# Mutating a helical minibinder against an Lrp/AsnC family regulator

The starting design is a 76-residue minibinder that lays two helices across the strands and neighboring loops of its target, a bacterial Lrp/AsnC family transcriptional regulator. All structures and binding outcomes here are computer predictions, not measurements.

Target sequence: MPLKAYVLINTQIGKTSEVAETLRNMPEIKHLDIIMGPYDIIAEVETKDHDELSEMVLKKLQTIEYIQHTMTCPVLKVEGD

Starting binder sequence: HSSKRSLEKILREIEESREEWRKLLRKLERKAEEARGNGNEEEARKYEKKIEETKEAIEAPEEAIRVLEEILAALS

In silico complex, binder last:
């Protein structure tokens, strides 16, 4: 069952569109919106498991130039058994 | 502006996730109480550590909700 998170991303001033285009090329990014507030982008991320989510956040996002700060908000669903 | 509707959907989803985090927290608190009541101090400490971790994890959805509410208020 895939894992879902929203990642809020702050970018260097003037670089938001460039960062958004880079993010759109990543398969883990299912959708994103450019927003006006303390964060510049909110991205919907889906991965197959916790390990893949951690790798995406810690390794892939960290290699993207002009990202200043991120906040990852996992979507927790309690599965009904 | 591209999608007030999309941001409202995201907000609702994060609010629902926050409630699931709160349910998990309550379950862990009950398990810690049960372990302590049975004199199982090692198990109680295990749950108490998980409680602390869960309280820290809840901070992200709380902040995200605050941010999205501010953005949506500015759009109305």
């Amino acid at each position: 069952m895939p894992l879902k998170a929203y990642v809020l991303i702050n970018t260097q001033i003037g670089k938001t569109s460039e960062v958004a285009e880079t993010l759109r090329n990543m398969p883990e990014i299912k959708h994103l919106d450019i927003i006006m507030g303390p964060y510049d982008i909110i991205a919907e991320v889906e991965t197959k498991d916790h390990d893949e989510l951690s790798e995406m956040v810690l390794k892939k996002l960290q290699t993207i130039e002009y990202i200043q700060h991120t906040m990852t908000c996992p979507v927790l669903k309690v599965e009904g058994d | 502006h591209s999608s007030k509707r999309s941001l409202e959907k995201i907000l609702r989803e994060i609010e629902e996730s926050r409630e699931e985090w709160r349910k998990l927290l309550r379950k862990l608190e009950r398990k810690a109480e049960e372990a302590r009541g049975n004199g199982n101090e090692e198990e109680a400490r295990k749950y108490e550590k998980k409680i602390e971790e869960t309280k820290e994890a809840i901070e992200a959805p709380e902040e995200a909700i605050r941010v999205l509410e501010e953005i949506l208020a500015a759009l109305s």

On binder helix 1, Leu7 rests on target Ile35, Ile10 on target Tyr6 and Ile42, and Ile14 on target Tyr6 and Cys73. Binder Ser6, Glu13 and Ser17 supply polar contacts, while binder Glu20 and Trp21 reach Leu76 in a loop near the target's C terminus.

On binder helix 2, Ala60, Pro61 and Ala64 gather around target Cys73, and Glu63 lies against target Met71. Farther along, binder Val67 meets target Leu8, Pro38 and Tyr39, and binder Leu68 and Ile71 meet target Ile42 and Ile35, respectively.

Each variant is built on and compared with the reference, meaning the best design so far. The starting design is the first reference.

## E13F

E13F is predicted to make the binder bind the target far worse. In the reference, binder Glu13 forms salt bridges with target Lys4 and Lys77, and both hydrogen-bonds to and lies against target Tyr6. Phenylalanine has neither the charge nor the hydrogen-bonding atoms for that role, which may be why the variant cannot be placed reliably on the target. Glu13 stays.

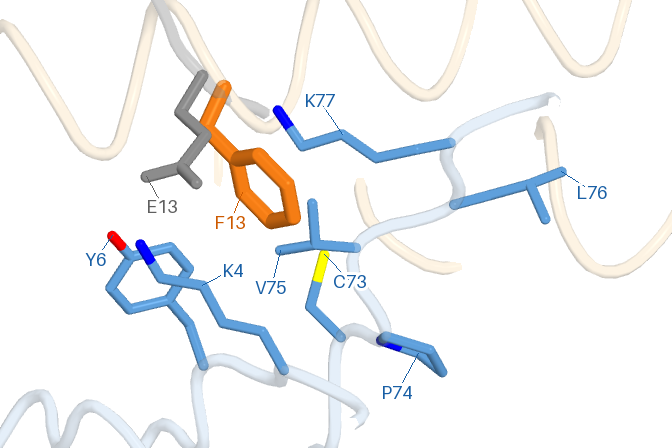
E13F laid onto the reference pose near target Lys4, Tyr6 and Lys77, with the old side chain gray, the new one orange and target residues blue. Here and below, any dashes link polar atoms that lie close in one sampled model; the discussion ignores those that don't recur across predictions.

## E13Q + L68F

After E13Q + L68F, the binder is expected to bind far more loosely. Glutamine can still form hydrogen bonds but lacks the charge that pairs with the target lysines, and phenylalanine adds bulk where binder Leu68 meets target Ile42. No dependable binding pose emerges. Either mutation could be responsible, and neither is kept.

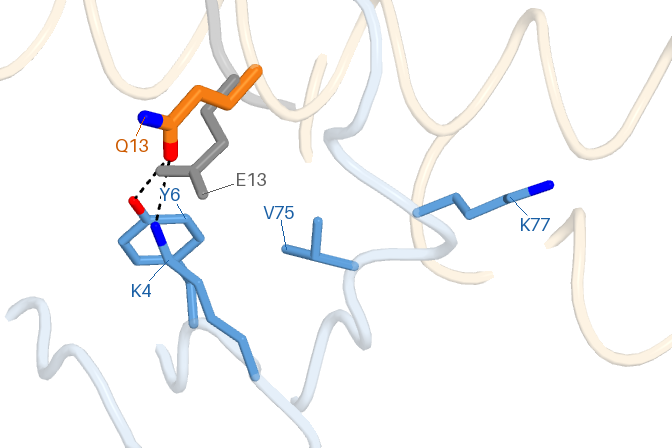
The binder's E13Q mutation beside target Lys4, Tyr6, Val75 and Lys77.

## S6N

Carrying S6N, the binder is essentially unchanged from the reference in predicted binding. Binder Ser6, early in helix 1, hydrogen-bonds to target Asp33, and asparagine reaches target His31 as well. The added bond brings no clear gain, perhaps because it only replaces a similar bond to water. The reference keeps serine.

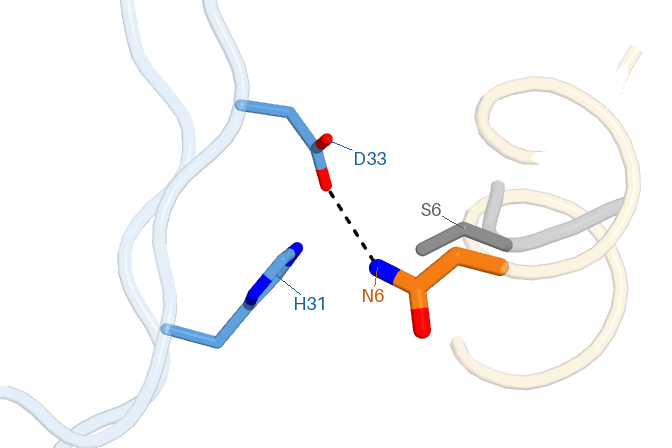
S6N on the binder, with target His31 and Asp33.

## I14E

Taken on its own, I14E appears to strongly disfavor binding in the prediction. Binder Ile14 covers target Tyr6 and Cys73, whereas the glutamate variant finds no convincing placement. A likely reason is the cost of stripping water from a carboxylate to bury it against a largely nonpolar patch. The mutation is dropped.

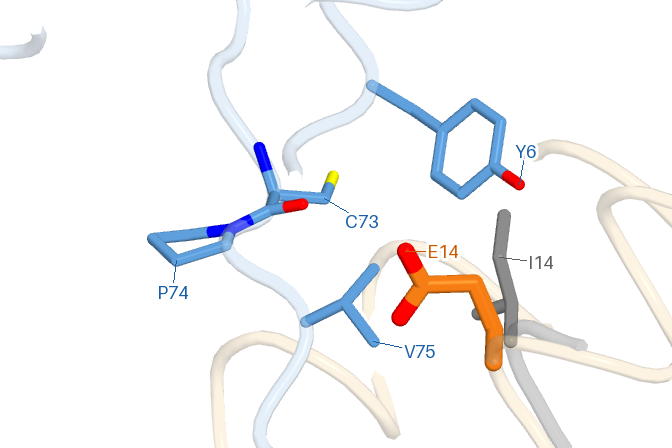
I14E on the binder, with target Tyr6, Cys73, Pro74 and Val75.

## S17F

For S17F, the computed effect on binding is strongly unfavorable. The binder's small Ser17 tucks against target Val75 and hydrogen-bonds to the backbone of target Leu76. Phenylalanine removes the hydroxyl and probably crowds the loop, although the variant's pose is too uncertain to show this. Serine is retained.

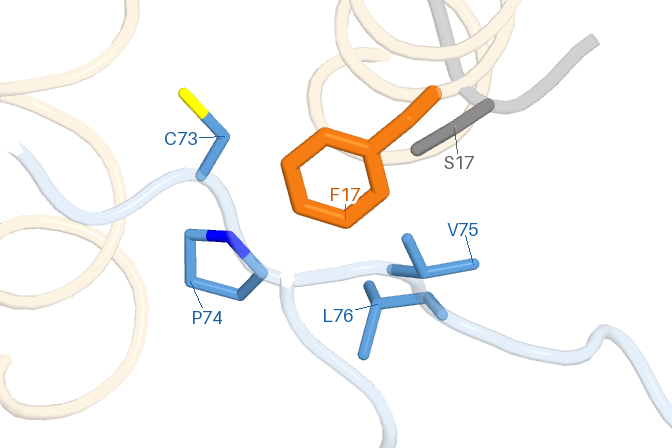
S17F beside the target stretch from Cys73 to Leu76.

## E13I + S17E

E13I + S17E makes the modelled binding far worse, leaving no trustworthy pose. Isoleucine cannot reproduce binder Glu13's bonds to target Lys4, Lys77 and Tyr6, and glutamate is long and charged where binder Ser17 fits closely against the target loop. Moving the acid one helical turn along evidently does not preserve the interface, though the separate effects are unresolved. The reference stands.

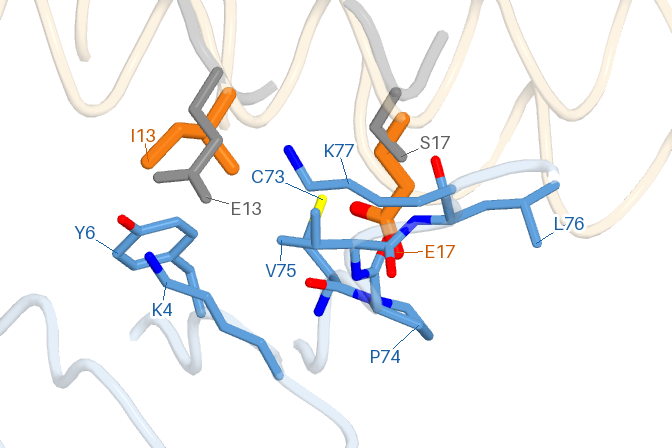
E13I + S17E laid onto the reference pose, with target Lys4, Tyr6 and Cys73 through Lys77.

## A64L + L68I

After A64L + L68I, the binder is predicted to bind much more loosely. In the reference, binder Ala64 sits against target Cys73 and binder Leu68 against target Ile42, but the variant has no reliable placement. Leucine may be too large for the alanine's space, or the beta-branched isoleucine may fit poorly. Both are discarded.

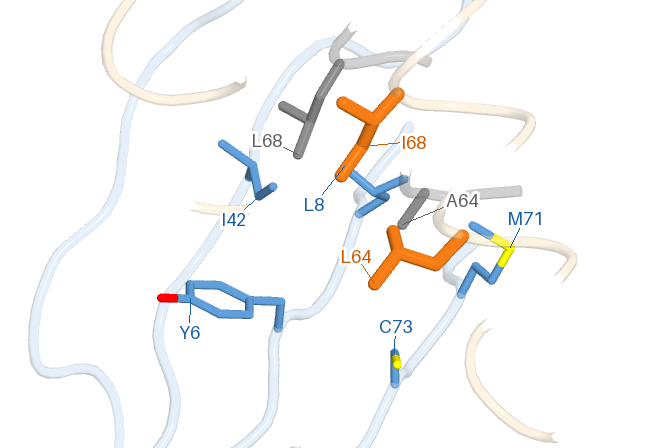
A64L + L68I on the binder, with target Tyr6, Leu8, Ile42, Met71 and Cys73.

## W21Y

Carrying W21Y, the binder is improved over the reference in predicted binding. Tyrosine at this helix 1 position leans on target Leu76 as tryptophan does, while binder Ala64 loses its contact with target Cys73. These contacts do not explain the gain, although the smaller ring may sit more comfortably beside the loop. This variant becomes the reference.

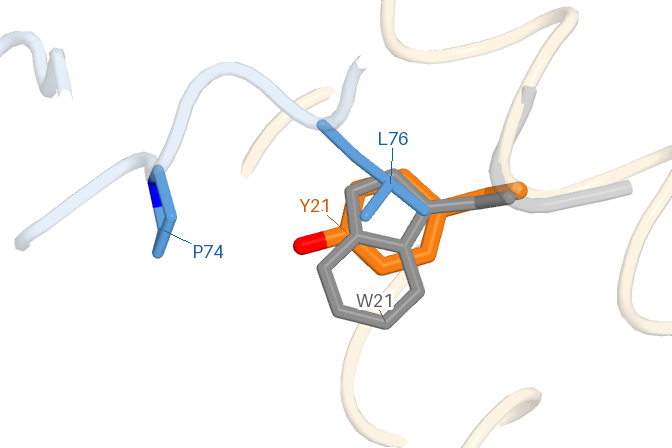
W21Y on the binder, next to target Pro74 and Leu76.

## A60K

On its own, A60K appears to weigh heavily against modelled binding. Binder Ala60 nestles against target Cys73, but lysine only grazes target Thr72. Elsewhere, binder Tyr21 gains contact with target Val75, binder Val67 loses target Leu8, and binder Glu53 meets target His50 while approaching the like-charged target Asp51. Such scattered changes suggest that the binder shifts into a poorer fit. Lysine is not kept.

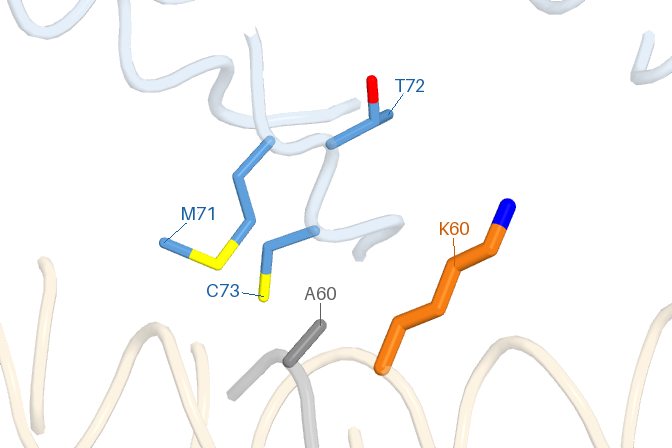
A60K on the binder, with target Met71, Thr72 and Cys73.

## I14L + A60N

The predicted effect of I14L + A60N on binding is favorable. Binder Leu14 keeps isoleucine's contact with target Tyr6 but gives up target Cys73. Binder Asn60 keeps alanine's contact with that cysteine, reaches target Met71 and hydrogen-bonds to the backbone of target Thr72. Binder Ala64 and Ile71 also gain target Leu8 and Met36, respectively, while binder Pro61 eases away from the cysteine.

An amide pairing with a strand backbone is a plausible source of the gain, but neither mutation is tested alone. Both join W21Y in the new reference.

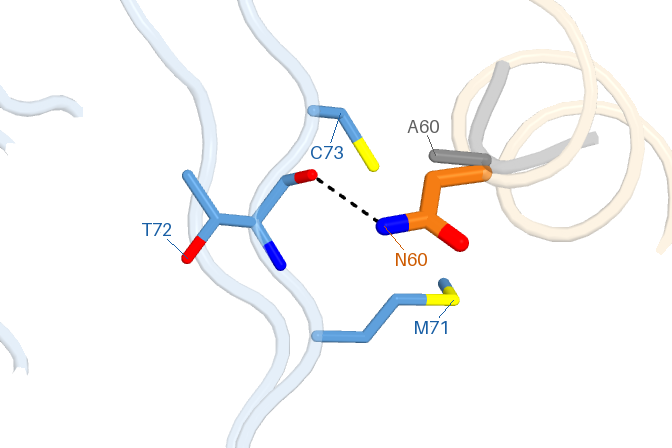
The binder's A60N mutation beside target Met71, Thr72 and Cys73.

## E70Q

E70Q is expected to leave binding about the same. Neither glutamate nor glutamine at this helix 2 position makes a lasting contact with the target, so the lost charge presumably matters little. The reference keeps Glu70.

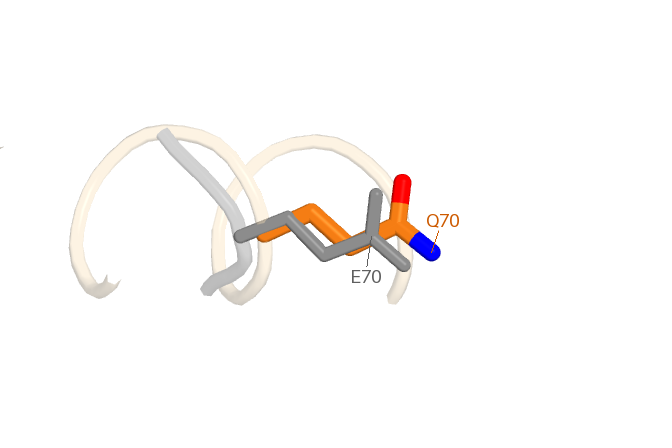
E70Q on the binder, with no target residue close enough to draw.

## P61H

After P61H, the binder is predicted to bind far more tightly. In the reference, binder Pro61 only brushes target Cys73 and Pro74, whereas histidine settles against the cysteine. Helix 1 gains too: binder Tyr21 now lies against target Pro74 and hydrogen-bonds to its backbone, and binder Leu24 reaches target Leu76.

Proline lacks the backbone NH used in helical hydrogen bonding, so replacing it may relax helix 2, while the histidine ring may fill space at the interface. P61H is carried forward in the new reference.

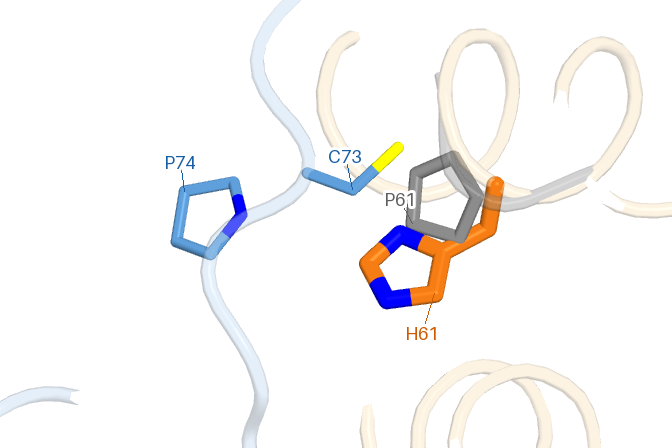
P61H on the binder, with target Cys73 and Pro74.

## E62T

Carrying E62T, the binder roughly matches the reference in computed binding. Although it adjoins binder His61, position 62 has no stable target contact as glutamate or threonine. Consecutive helical residues point about 100 degrees apart, so neighbors can play very different roles. The mutation is not adopted.

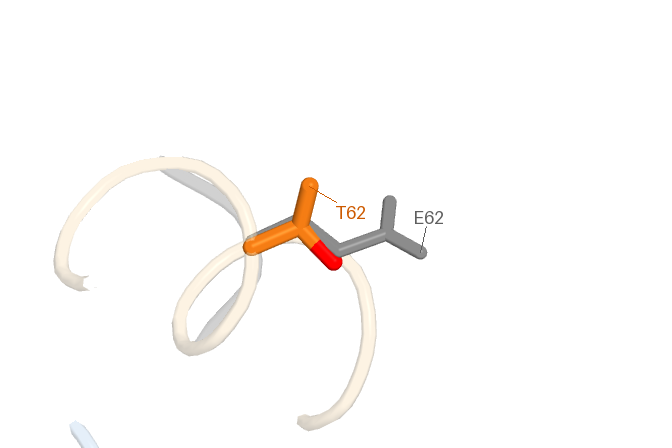
E62T on the binder, with no target residue near enough to show.

## K27R

Taken alone, K27R appears binding-neutral in the prediction. The swap preserves the positive charge at a helix 1 position where neither side chain engages the target consistently. Binder Lys27 stays.

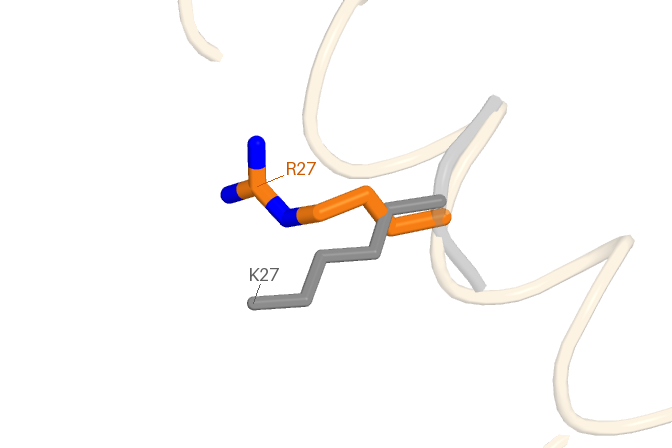
K27R on the binder, with no target residue in drawing range.

## Y21K + I71V

For Y21K + I71V, the modelled effect on binding is strongly unfavorable. Binder Lys21 still hydrogen-bonds to the backbone of target Pro74 but loses the tyrosine's packing against target Pro74 and Leu76. The shorter binder Val71 keeps target Ile35 and loses target Met36. Binder Glu20 and Leu24 also release target Val78 and Leu76, respectively.

Thinner packing at both ends of the interface probably underlies the loss, with each mutation's share unknown. The reference is unchanged.

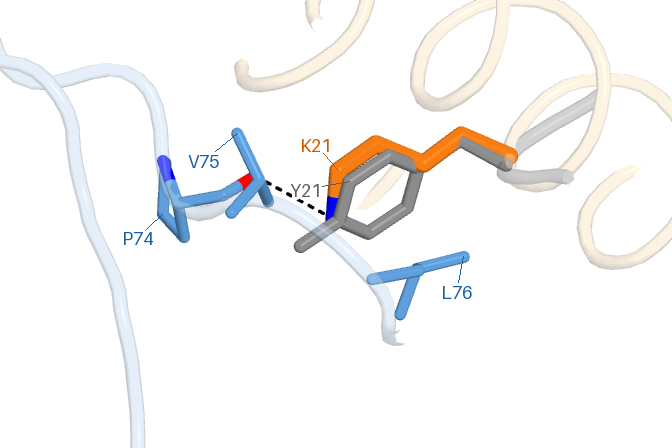
The binder's Y21K mutation beside target Pro74, Val75 and Leu76.

## K23R

K23R makes no appreciable difference to predicted binding. Neither lysine nor arginine at this helix 1 position holds a contact with the target, and the charge is conserved. The reference retains Lys23.

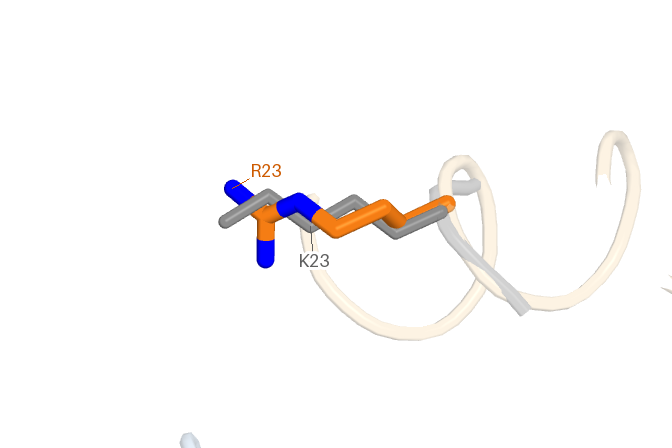
K23R on the binder, with no target residue close enough to appear.

## E53M

After E53M, the binder is expected to bind much as before. Binder Glu53, on helix 2, has no persistent target partner in the reference, and methionine finds none either. Added hydrophobic surface seems to offer little when it has nothing to cover. Glutamate stays.

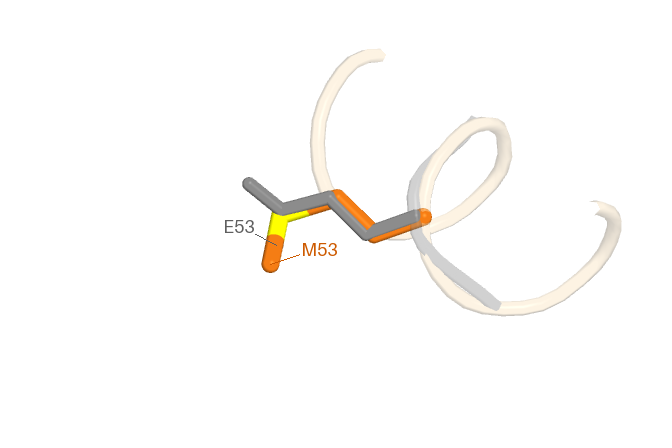
E53M on the binder, too far from the target for any of its residues to be drawn.

## Y21F + N60L

Carrying Y21F + N60L, the binder is severely impaired in predicted binding relative to the reference. Binder Phe21 still lies against target Pro74 and Leu76, and binder Leu60 contacts target Met71 and Cys73. Neither side chain can form a hydrogen bond, however, so the links to the backbones of target Pro74 and Thr72 disappear. Binder Ala64 also loses target Leu8, and binder Ile71 loses target Met36.

With local packing preserved, the loss suggests that at least one of those backbone bonds matters, without showing which. Neither mutation is kept.

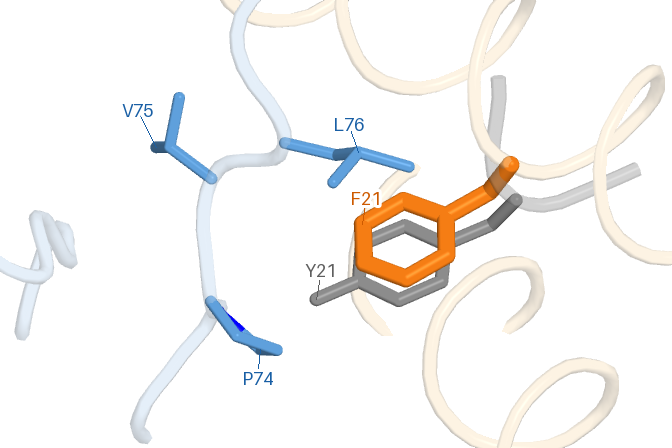
The binder's Y21F mutation with target Pro74, Val75 and Leu76.

## S17I + E63G

Taken as a pair, S17I + E63G appears to sharply disfavor computed binding, and no credible pose results. Isoleucine adds bulk by target Val75 and removes the hydroxyl that bonds to the backbone of target Leu76. Glycine deletes the side chain of binder Glu63, which hydrogen-bonds to target Tyr39 and rests on both it and target Met71. Glycine may also loosen helix 2. The causes cannot be separated, and the reference stands.

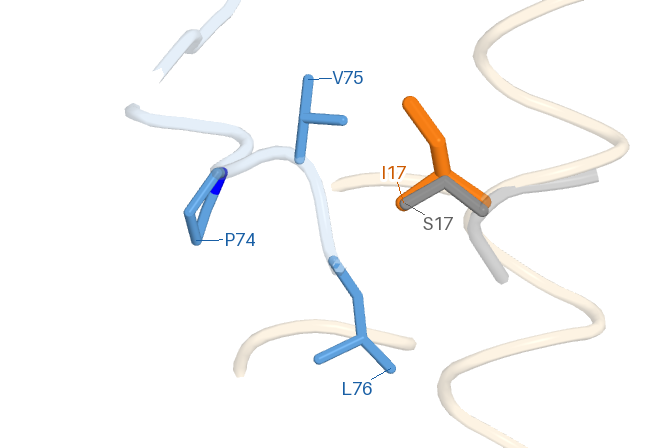
The binder's S17I mutation near target Pro74, Val75 and Leu76.

## The final design: I14L + W21Y + A60N + P61H

The best design overall is the reference established by P61H, which also carries W21Y and I14L + A60N. It is predicted to bind far better than the starting design, and its interface is modelled with confidence.

Final binder sequence: HSSKRSLEKILRELEESREEYRKLLRKLERKAEEARGNGNEEEARKYEKKIEETKEAIENHEEAIRVLEEILAALS

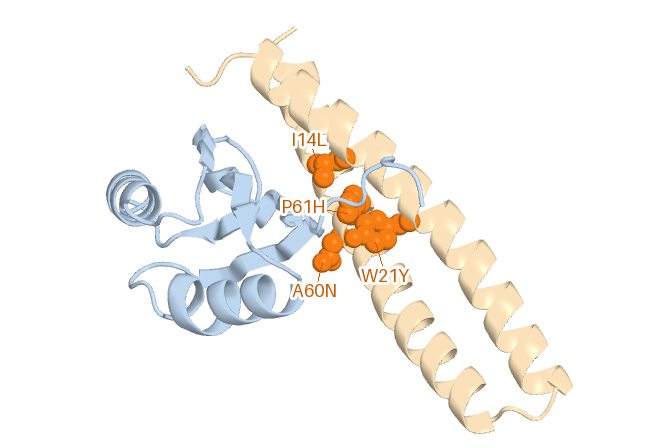
The whole final complex, with the target pale blue, the binder pale orange and side chains that differ from the start as orange spheres.

## What this target wants from a binder

The predictions favor a nonpolar center, with binder Leu7, Ile10, Leu14, Ala64, Val67, Leu68 and Ile71 covering target Tyr6, Leu8, Ile35, Met36, Tyr39 and Ile42. Binder position 14 accepts isoleucine or leucine but fares badly as glutamate. At binder position 61, histidine against target Cys73 is strongly preferred to proline.

Around that center, they favor well-placed polar groups. Binder Glu13 pairs with target Lys4 and Tyr6, and binder Glu63 with target Tyr39. The binder's small Ser17, aromatic Tyr21 and amide-bearing Asn60 bond to the target backbone at Leu76, Pro74 and Thr72, respectively. Support for binder Asn60, Glu63 and the Tyr21 hydroxyl itself rests on paired mutations and is less certain.

The predictions argue against removing the acid at binder position 13, enlarging position 17 or placing lysine at 60. More tentatively, they discourage losing the ring at 21, adding bulk at 64 or 68, and shortening 71. The swaps tried at binder positions 6, 23, 27, 53, 62 and 70 change little. Overall, they favor a binder that packs closely over the target's strands while keeping its hydrogen bonds to the backbone between target Thr72 and Leu76.